The target was a ubiquinol-cytochrome c chaperone domain-containing protein from Hyphomicrobiales. Its site combined a helical surface, where hydrophobic patches lay among charged side chains, with a loop near the N-terminus.

Target sequence: MIFNLFRKPAVAPDAIDQAYRSIVAQSRQVRFYADWGVADTVTGRFDMVSLHLALYLRRLKNEPTARDFTQALVEHFFRDMDRSVRELGVTDLGVPKKVKTMGNVFYGLVAALDPALDSGDAADIESVLVRNVYGQAHPGAAQLAAYLIGESARLAALPVSELLPAAGVAA

Starting design, a 66-residue minibinder of three helices: MKLTKEDKEEYKDVAYRLFFKFRESGYTPEEAFDLAFKLWEVVYRSDDVDEVEEMVEKLVEILESR

Backbone model:
């Protein structure tokens, strides 16, 4: 039997929703779009949520107690993508393919960003951003890279207990 | 028997959980999406509980054979 496929998550649903909304709110800071040139489109907003979620996954990847929480966050993210695609008027037959494509983009970004952050070289992070967010060279890439380095360090300095259930990530 | 809108959302959650289980079994993200989203496609196309559950059973068999 496939009991685990239908069991409720170990993490309280309200805590997941609050943590996810906090990540989304953080990703909507005006400076990313107005000052640093991220496109203020569905795609650009998706990229910013993806980057912030990638930082969370990086912070929690070696924390066994956070496994259910990180899985629930990613599940919430994919449900949000499903809703967003439908709100854009994509027909029901097209939604699964679009969400699958966005999911592949997300995991590609995670795979590129994590080692770039490990390198400690801002140029590596800028290269990821140019390729995955801006599509071409852009002066905002350096500013966004510096932001991500700082945010990665801030998350690393927080105890796991502040990242789990209460959505302790402040702006 | 027909799926409600709420039932369909539950099966989308099942598809996401299958994705993670395929990943744990060593599938790449692309491979895991290809497999799990077969269920998602059926959920979007069909209101038939039997058809959706048949897809779940097929995917579980693939998962267990690896």
């Amino acid at each position: 039997m496939i009991f685990n496929l239908f069991r409720k998550p170990a993490v309280a649903p309200d805590a997941i929703d609050q943590a996810y909304r906090s990540i989304v709110a953080q990703s909507r800071q005006v400076r990313f779009y107005a000052d640093w040139g991220v496109a203020d489109t569905v795609t650009g907003r998706f990229d910013m949520v993806s980057l912030h979620l990638a930082l969370y996954l990086r912070r929690l990847k070696n924390e066994p107690t956070a496994r259910d929480f990180t899985q629930a966050l990613v599940e919430h993210f994919f449900r949000d993508m499903d809703r967003s695609v439908r709100e854009l008027g994509v027909t029901d037959l097209g939604v699964p393919k679009k969400v699958k494509t966005m999911g592949n983009v997300f995991y590609g970004l995670v795979a590129a960003l994590d080692p770039a952050l490990d390198s400690g070289d801002a140029a590596d992070i800028e290269s990821v951003l140019v390729r995955n967010v801006y599509g071409q060279a852009h002066p905002g890439a350096a500013q966004l890279a510096a932001y991500l380095i700082g945010e990665s360090a801030r998350l690393a300095a927080l105890p796991v207990s502040e990242l789990l259930p209460a959505a302790g990530v402040a702006a | 028997m027909k799926l409600t809108k709420e039932d369909k959302e539950e099966y989308k959650d099942v598809a996401y959980r299958l994705f993670f289980k395929f990943r744990e079994s060593g599938y790449t993200p692309e491979e895991a999406f290809d497999l799990a989203f077969k269920l998602w496609e059926v959920v979007y196309r069909s209101d038939d509980v039997d058809e959706v559950e048949e897809m779940v059973e097929k995917l579980v068999e693939i998962l267990e054979s690896r």

All structures were predicted, and the effect of each sequence change was inferred by computation rather than measured.

In the starting model, binder helix 1 touched both the target's loop, at Leu5 and Phe6, and its helical stretch from Gln71 to Asp82. Helix 2 covered the region around target Pro96, Lys100 and Tyr107, while helix 3 reached target Ile2. Each variant was made from, and compared with, the working design, meaning the best sequence up to that point.

Arg45Asn, in binder helix 2, underperformed in silico. The arginine had only grazed target Leu93, yet the variant could not be placed on the target with confidence. So slight a contact did not explain the loss, and the starting sequence remained the working design.

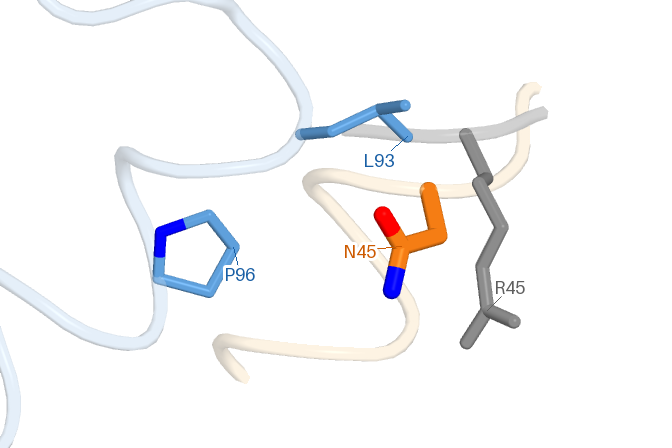
Arg45Asn near target Leu93 and Pro96, with the old side chain in gray, the new one in orange and target residues in blue. Throughout, dashed lines are the polar contacts of just the one model drawn; the text counts only contacts that most of the models share.

Arg17Val, in helix 1, was expected to hurt. The arginine had lain against target Leu5 and hydrogen-bonded to its backbone. A valine side chain is short and cannot donate that bond, so a poorer hold on the loop may explain why no reliable complex emerged.

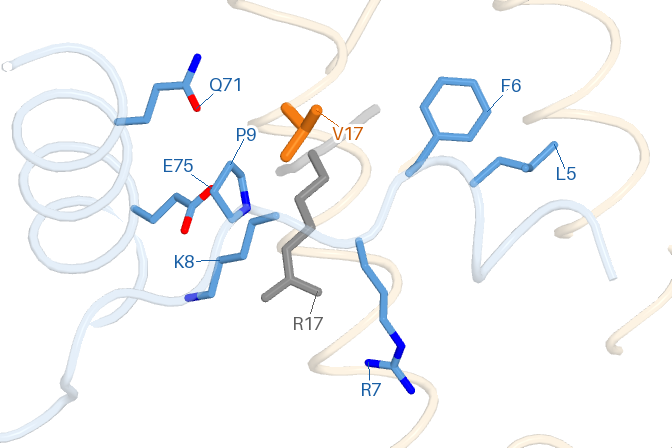
Arg17Val beside the target loop from Leu5 to Pro9.

Asp13Gln + Phe20Pro also underperformed in silico, leaving the binder's position uncertain. Binder Asp13 had formed a salt bridge with target Arg79, and Phe20 had rested on target Gln71, Val74 and Glu75. Glutamine removed the charge, while proline removed the aromatic ring and may have distorted helix 1. Either could have been responsible.

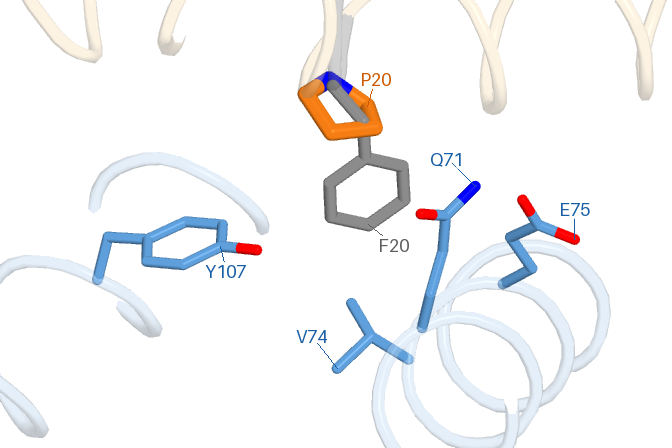
Phe20Pro overlaid on the earlier design's pose, near target Gln71, Val74 and Glu75.

Glu41Leu, in helix 2, was expected to hurt badly. The glutamate had leaned against target Pro96, and the leucine variant had no dependable placement. A hydrophobic side chain might seem a natural partner for proline, so that contact alone did not account for the size of the drop.

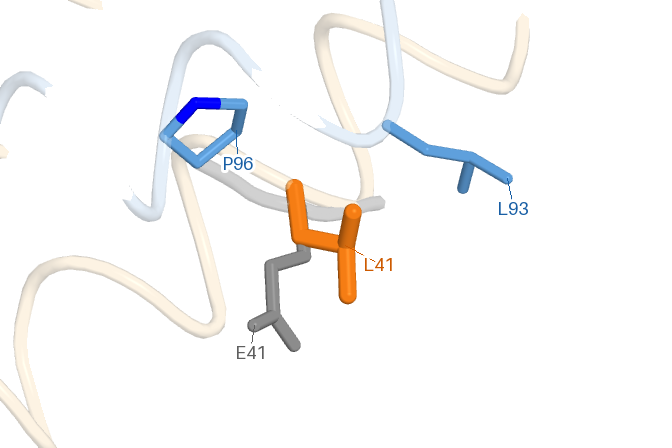
Glu41Leu with target Leu93 and Pro96.

Tyr11Trp + Arg17Ile + Glu41Tyr underperformed by a wide margin in silico. The original residues had met target Phe6, Leu5 and Pro96, respectively, and the new model was too uncertain to show what replaced those contacts. Changes at binder positions 17 and 41 had each been costly alone, but these three substitutions could not be judged separately.

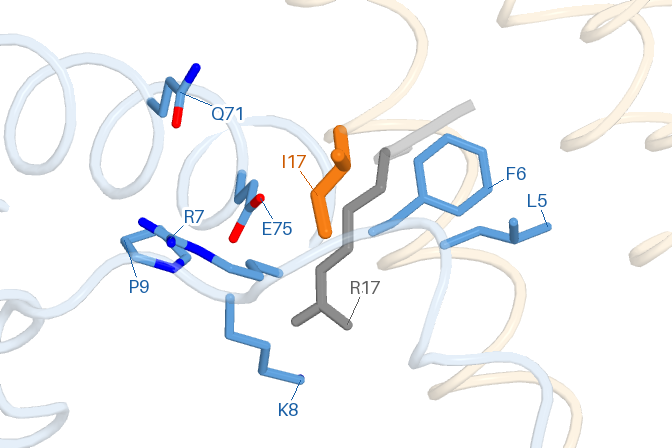
Arg17Ile alongside target Leu5 to Pro9, Gln71 and Glu75.

With Asp34Leu + Tyr44Lys, the design fell far behind in silico and lacked a convincing binding mode. Binder Asp34 had paired with target Lys100. Tyr44 had hydrogen-bonded to target Asp82 while lying against Arg86, Asp92, Val95 and Pro96. Leucine could not keep the salt bridge, and lysine may have been repelled by target Arg86.

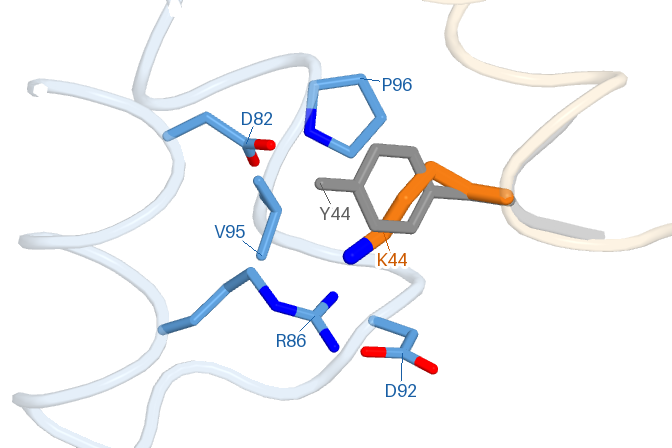
Tyr44Lys superimposed on the earlier design's pose, among target Asp82, Arg86, Asp92 and Pro96.

Glu9Arg + Leu18Phe + Phe20Ser, all in helix 1, was expected to hurt severely. Binder Glu9 had sat near the like-charged target Asp82, so reversing its charge looked reasonable. Any benefit may have been outweighed by crowding target Leu5 with the new Phe18, or by taking the Phe20 ring away from target Val74, though the model was too unsure to tell.

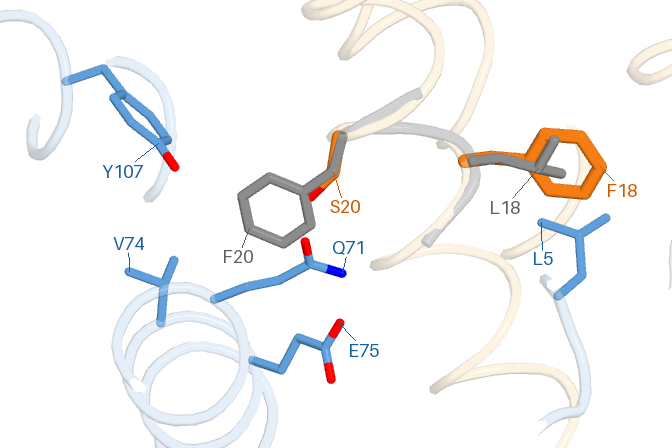
Phe20Ser and Leu18Phe laid onto the earlier design's pose, with target Leu5, Gln71, Val74 and Glu75.

Phe37Trp underperformed in silico despite keeping an aromatic ring. In helix 2, the phenylalanine had fitted against target Pro96, Val99 and Lys100. The variant gave no trustworthy complex, perhaps because that spot had too little room for an indole.

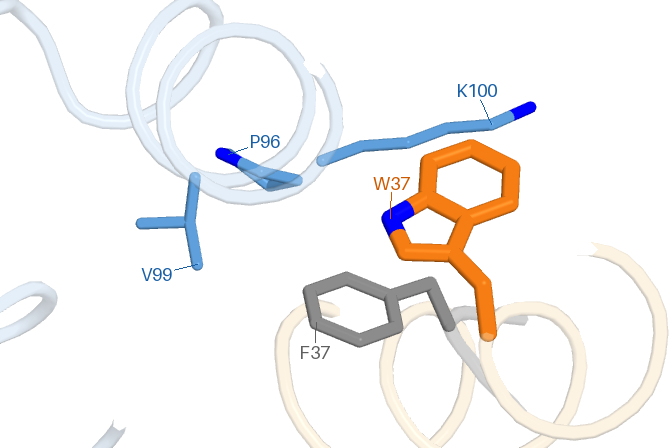
Phe37Trp next to target Pro96, Val99 and Lys100.

Asp34His was expected to hurt as well. A mostly neutral histidine is a poor stand-in for the aspartate that had paired with target Lys100, and the binder's placement became doubtful. As a lone substitution, it gave more direct evidence that this salt bridge was useful.

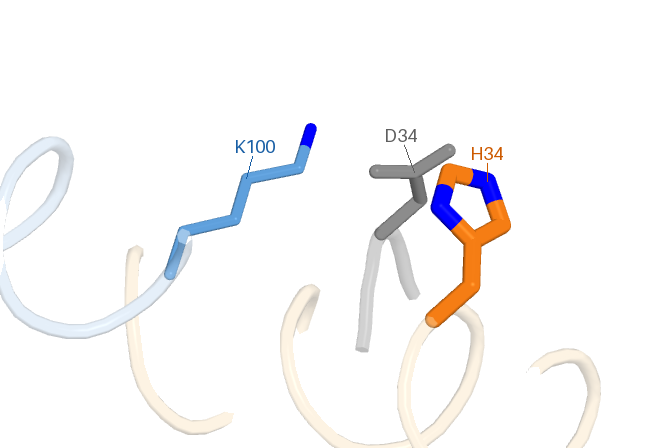
Asp34His and target Lys100.

Tyr16Arg + Phe20Leu + Arg45Glu underperformed heavily in silico, with no clear arrangement of the two chains. Binder Tyr16 had both touched target Phe78 and hydrogen-bonded to its backbone. The variant thus stripped two aromatic contacts from helix 1 while reversing a charge near target Leu93, and the cost could not be assigned to any one change.

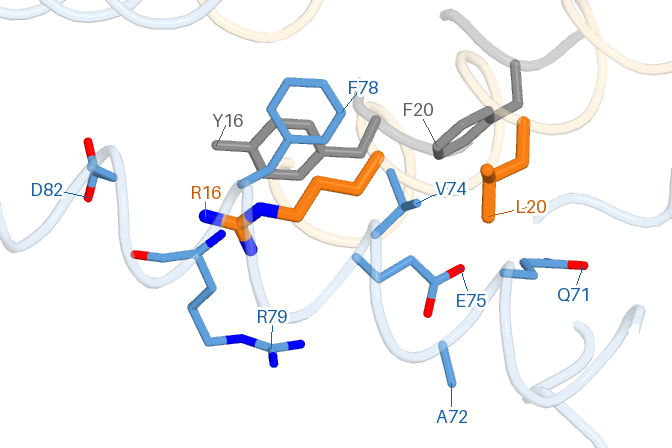
Tyr16Arg and Phe20Leu with target Val74, Glu75, Phe78 and Arg79.

Trp40Leu + Tyr44Asp was expected to hurt. Binder Trp40 had spanned target Asp82, Pro96 and Val99, one helical turn from Tyr44. Shrinking both aromatics presumably gave up packing around target Pro96, and the uncertain model could not show whether the aspartate found a partner.

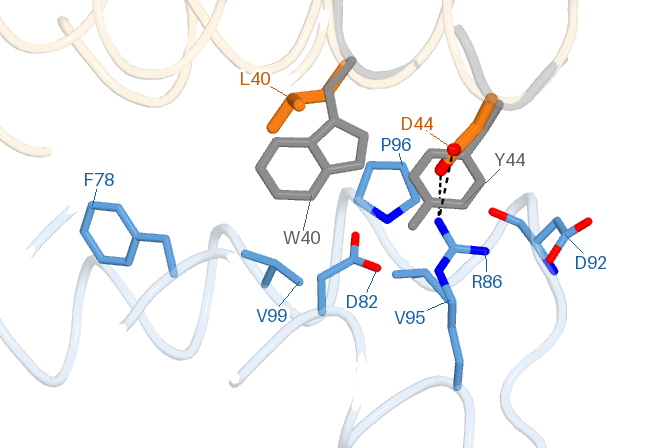
Tyr44Asp and Trp40Leu near target Asp82, Arg86, Pro96 and Val99.

Tyr44His, made alone, underperformed sharply in silico and yielded no credible complex. The smaller ring probably could not reproduce both the tyrosine's hydrogen bond to target Asp82 and its broad packing, and it offered no negative charge to target Arg86 in exchange.

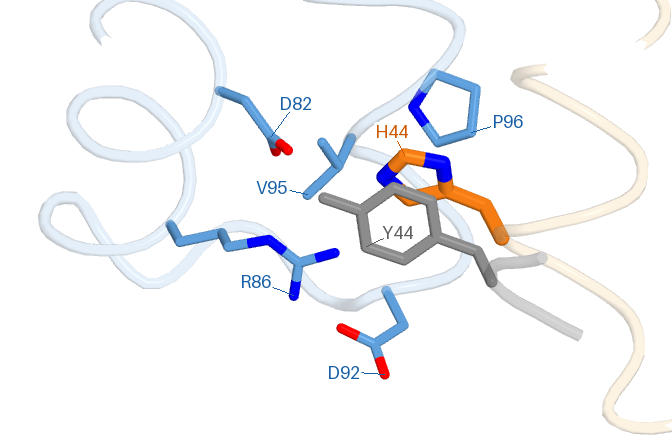
Tyr44His among target Asp82, Arg86, Asp92, Val95 and Pro96.

Trp40Val + Tyr44Asp far outperformed the starting sequence in silico and became the working design. Binder Val40 kept only the contact with target Pro96, while Asp44 formed a salt bridge with target Arg86 and touched Asp92, despite the like charge of Asp82 nearby. In helix 1, Phe19 and Phe20 gained contact with target Phe78, and Tyr16 lost its hydrogen bond to that residue's backbone.

This variant differed from Trp40Leu + Tyr44Asp only at position 40, so valine was clearly preferred to leucine alongside Asp44. Its compact side chain may have let the binder settle where the salt bridge could form. Neither substitution was tested alone.

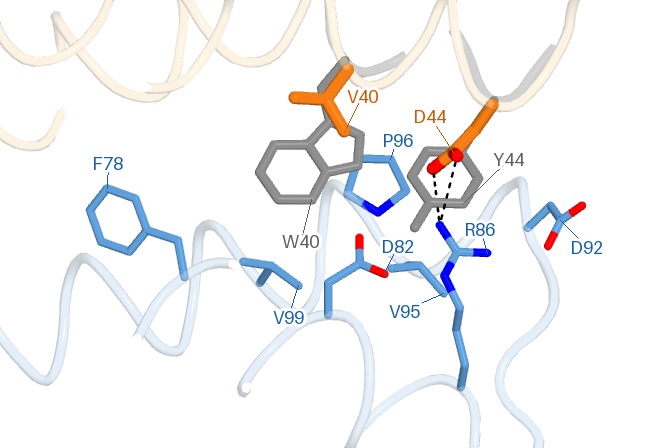
Tyr44Asp and Trp40Val with target Phe78, Asp82, Arg86, Asp92 and Pro96.

Arg23Lys made no appreciable difference in silico and was not kept. This helix 1 arginine had no stable partner on the target, and the lysine merely brushed target Tyr107, as suited a conservative change at the rim. A new contact between binder Val60 and target Met1 brought no evident advantage.

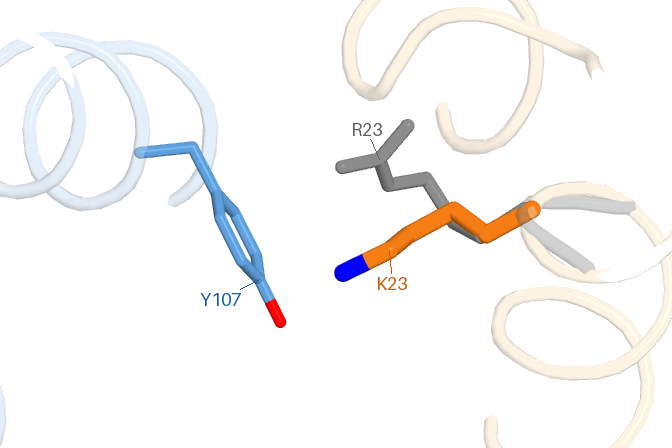
Arg23Lys beside target Tyr107.

Phe20Arg + Asp44Thr + Leu63Phe was expected to hurt greatly, and the binder no longer had a well-defined position. Arginine put a charge where the phenylalanine had covered target Val74 and Phe78, and threonine gave up the salt bridge to target Arg86. Binder Leu63, in helix 3, had made no lasting target contact, which left the other two as the likelier causes.

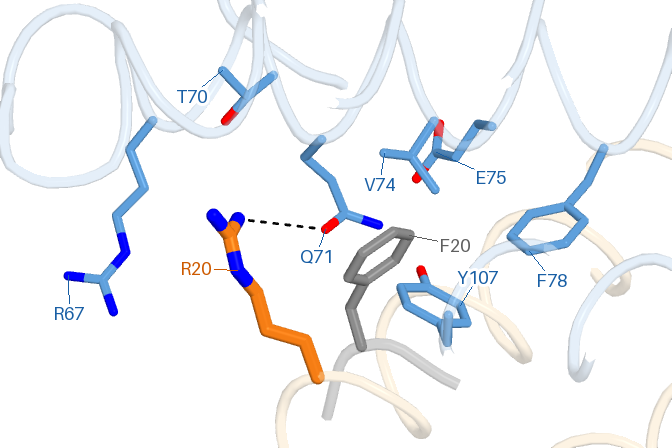
Phe20Arg with target Arg67, Gln71, Val74, Glu75 and Phe78.

Arg17Val + Phe20Leu + Phe33Thr likewise underperformed badly in silico. Binder Phe33, in helix 2, had reached target Phe78, Lys100, Gly103, Asn104 and Tyr107. Shortening it together with the side chains facing target Leu5 and Val74 probably weakened several parts of the interface at once, although the new contacts could not be read reliably.

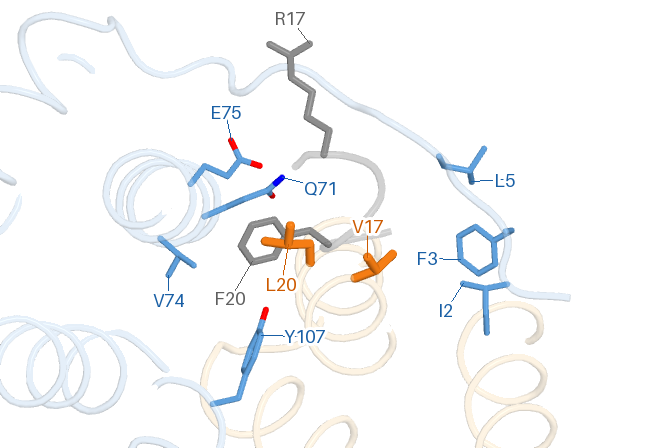
Phe20Leu and Arg17Val near target Leu5, Gln71, Val74 and Glu75.

Phe33Leu was expected to help and was carried forward. Leucine retained the contacts with target Phe78, Gly103 and Asn104 but let go of Lys100 and Tyr107. Binder Phe37 now reached target Phe78 as Phe20 drew away from it, and Asp44 gained contact with target Pro96. A smaller but still hydrophobic side chain may have allowed helix 2 to sit more comfortably.

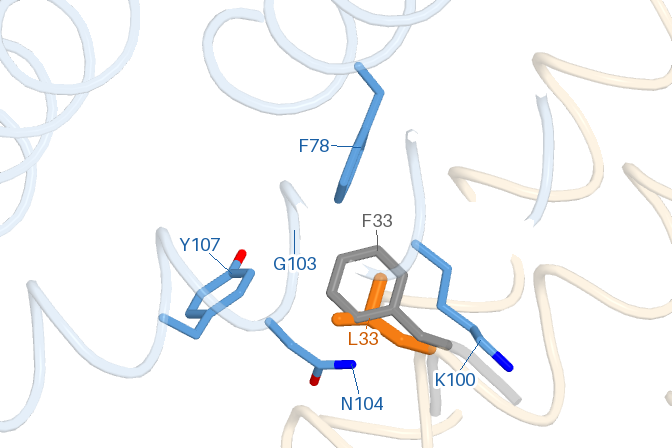
Phe33Leu among target Phe78, Lys100, Gly103, Asn104 and Tyr107.

Asp44Leu underperformed that working design in silico and was dropped. Leucine still touched target Pro96 but lost the Arg86 salt bridge and the Asp92 contact, and binder Phe37 parted from target Phe78. New hydrogen bonds, from binder Arg17 to the backbone of target Arg7 and from binder Glu24 to target Gln71, did not compensate. This suggested that the charge pair was worth more here than an aliphatic contact.

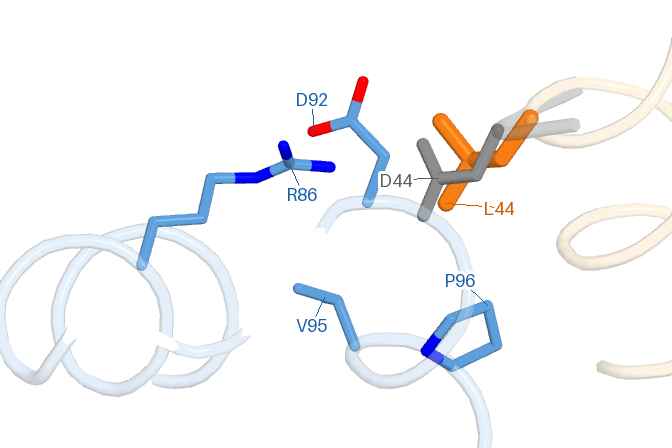
Asp44Leu with target Arg86, Asp92, Val95 and Pro96.

Asp44Glu + Val56Leu + Glu64Lys outperformed the working design in silico and replaced it. Glu44 preserved the salt bridge to target Arg86 and the contact with Pro96, although it lay near both Asp82 and Asp92. In helix 3, Val56 had only skimmed target Leu5, whereas Leu56 rested against Phe6. Glu64 had faintly touched target Met1 and Phe3, and Lys64 made no consistent contact. The longer acid or the added loop packing could have helped, but their shares were not separated.

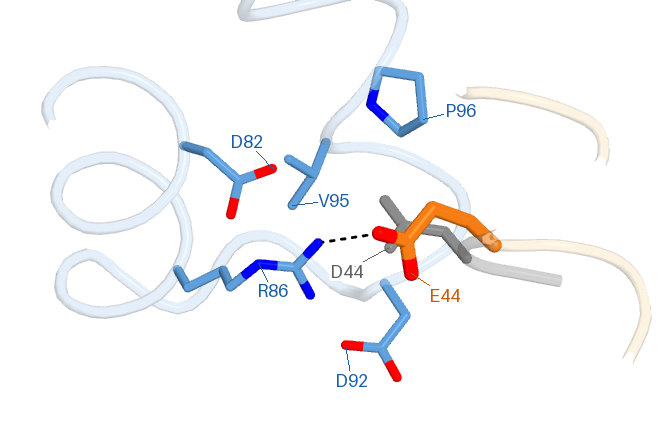
Asp44Glu near target Asp82, Arg86, Asp92 and Pro96.

That variant was the best overall, far outperforming the start in silico with a confidently predicted interface. It carried Phe33Leu + Trp40Val + Tyr44Glu + Val56Leu + Glu64Lys.

Final sequence: MKLTKEDKEEYKDVAYRLFFKFRESGYTPEEALDLAFKLVEVVERSDDVDEVEEMLEKLVEILKSR

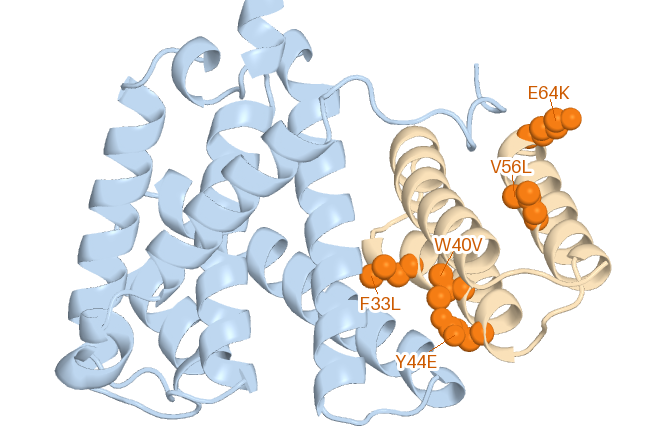
The whole final complex, with the target in pale blue, the binder in pale orange and side chains that differ from the start as orange spheres.

Taken together, the predictions favored a binder with closely sized hydrophobic side chains flanked by salt bridges. On helix 2, that meant leucine at 33 against target Phe78 and Gly103, phenylalanine at 37 by target Val99, and a compact valine at 40 on target Pro96, combined with an acid at 44 for target Arg86. They also favored keeping Asp34 opposite target Lys100, along with Glu41 and Arg45, whose value the contacts did not explain.

On helix 1, they favored Arg17 for the backbone of the target's loop. The best design also retained Tyr16, Phe19 and Phe20 over the patch around target Val74 and Phe78, with Lys12 and Asp13 paired to target Asp82 and Arg79, and it added Leu56 from helix 3 against target Phe6, though none of these was tested alone. The predictions argued against tryptophan at 37, leucine at 40 beside Asp44, histidine or leucine at 44, and removing the charge at 17, 34 or 41. Every variant that replaced Phe20 also underperformed, always in company with other substitutions.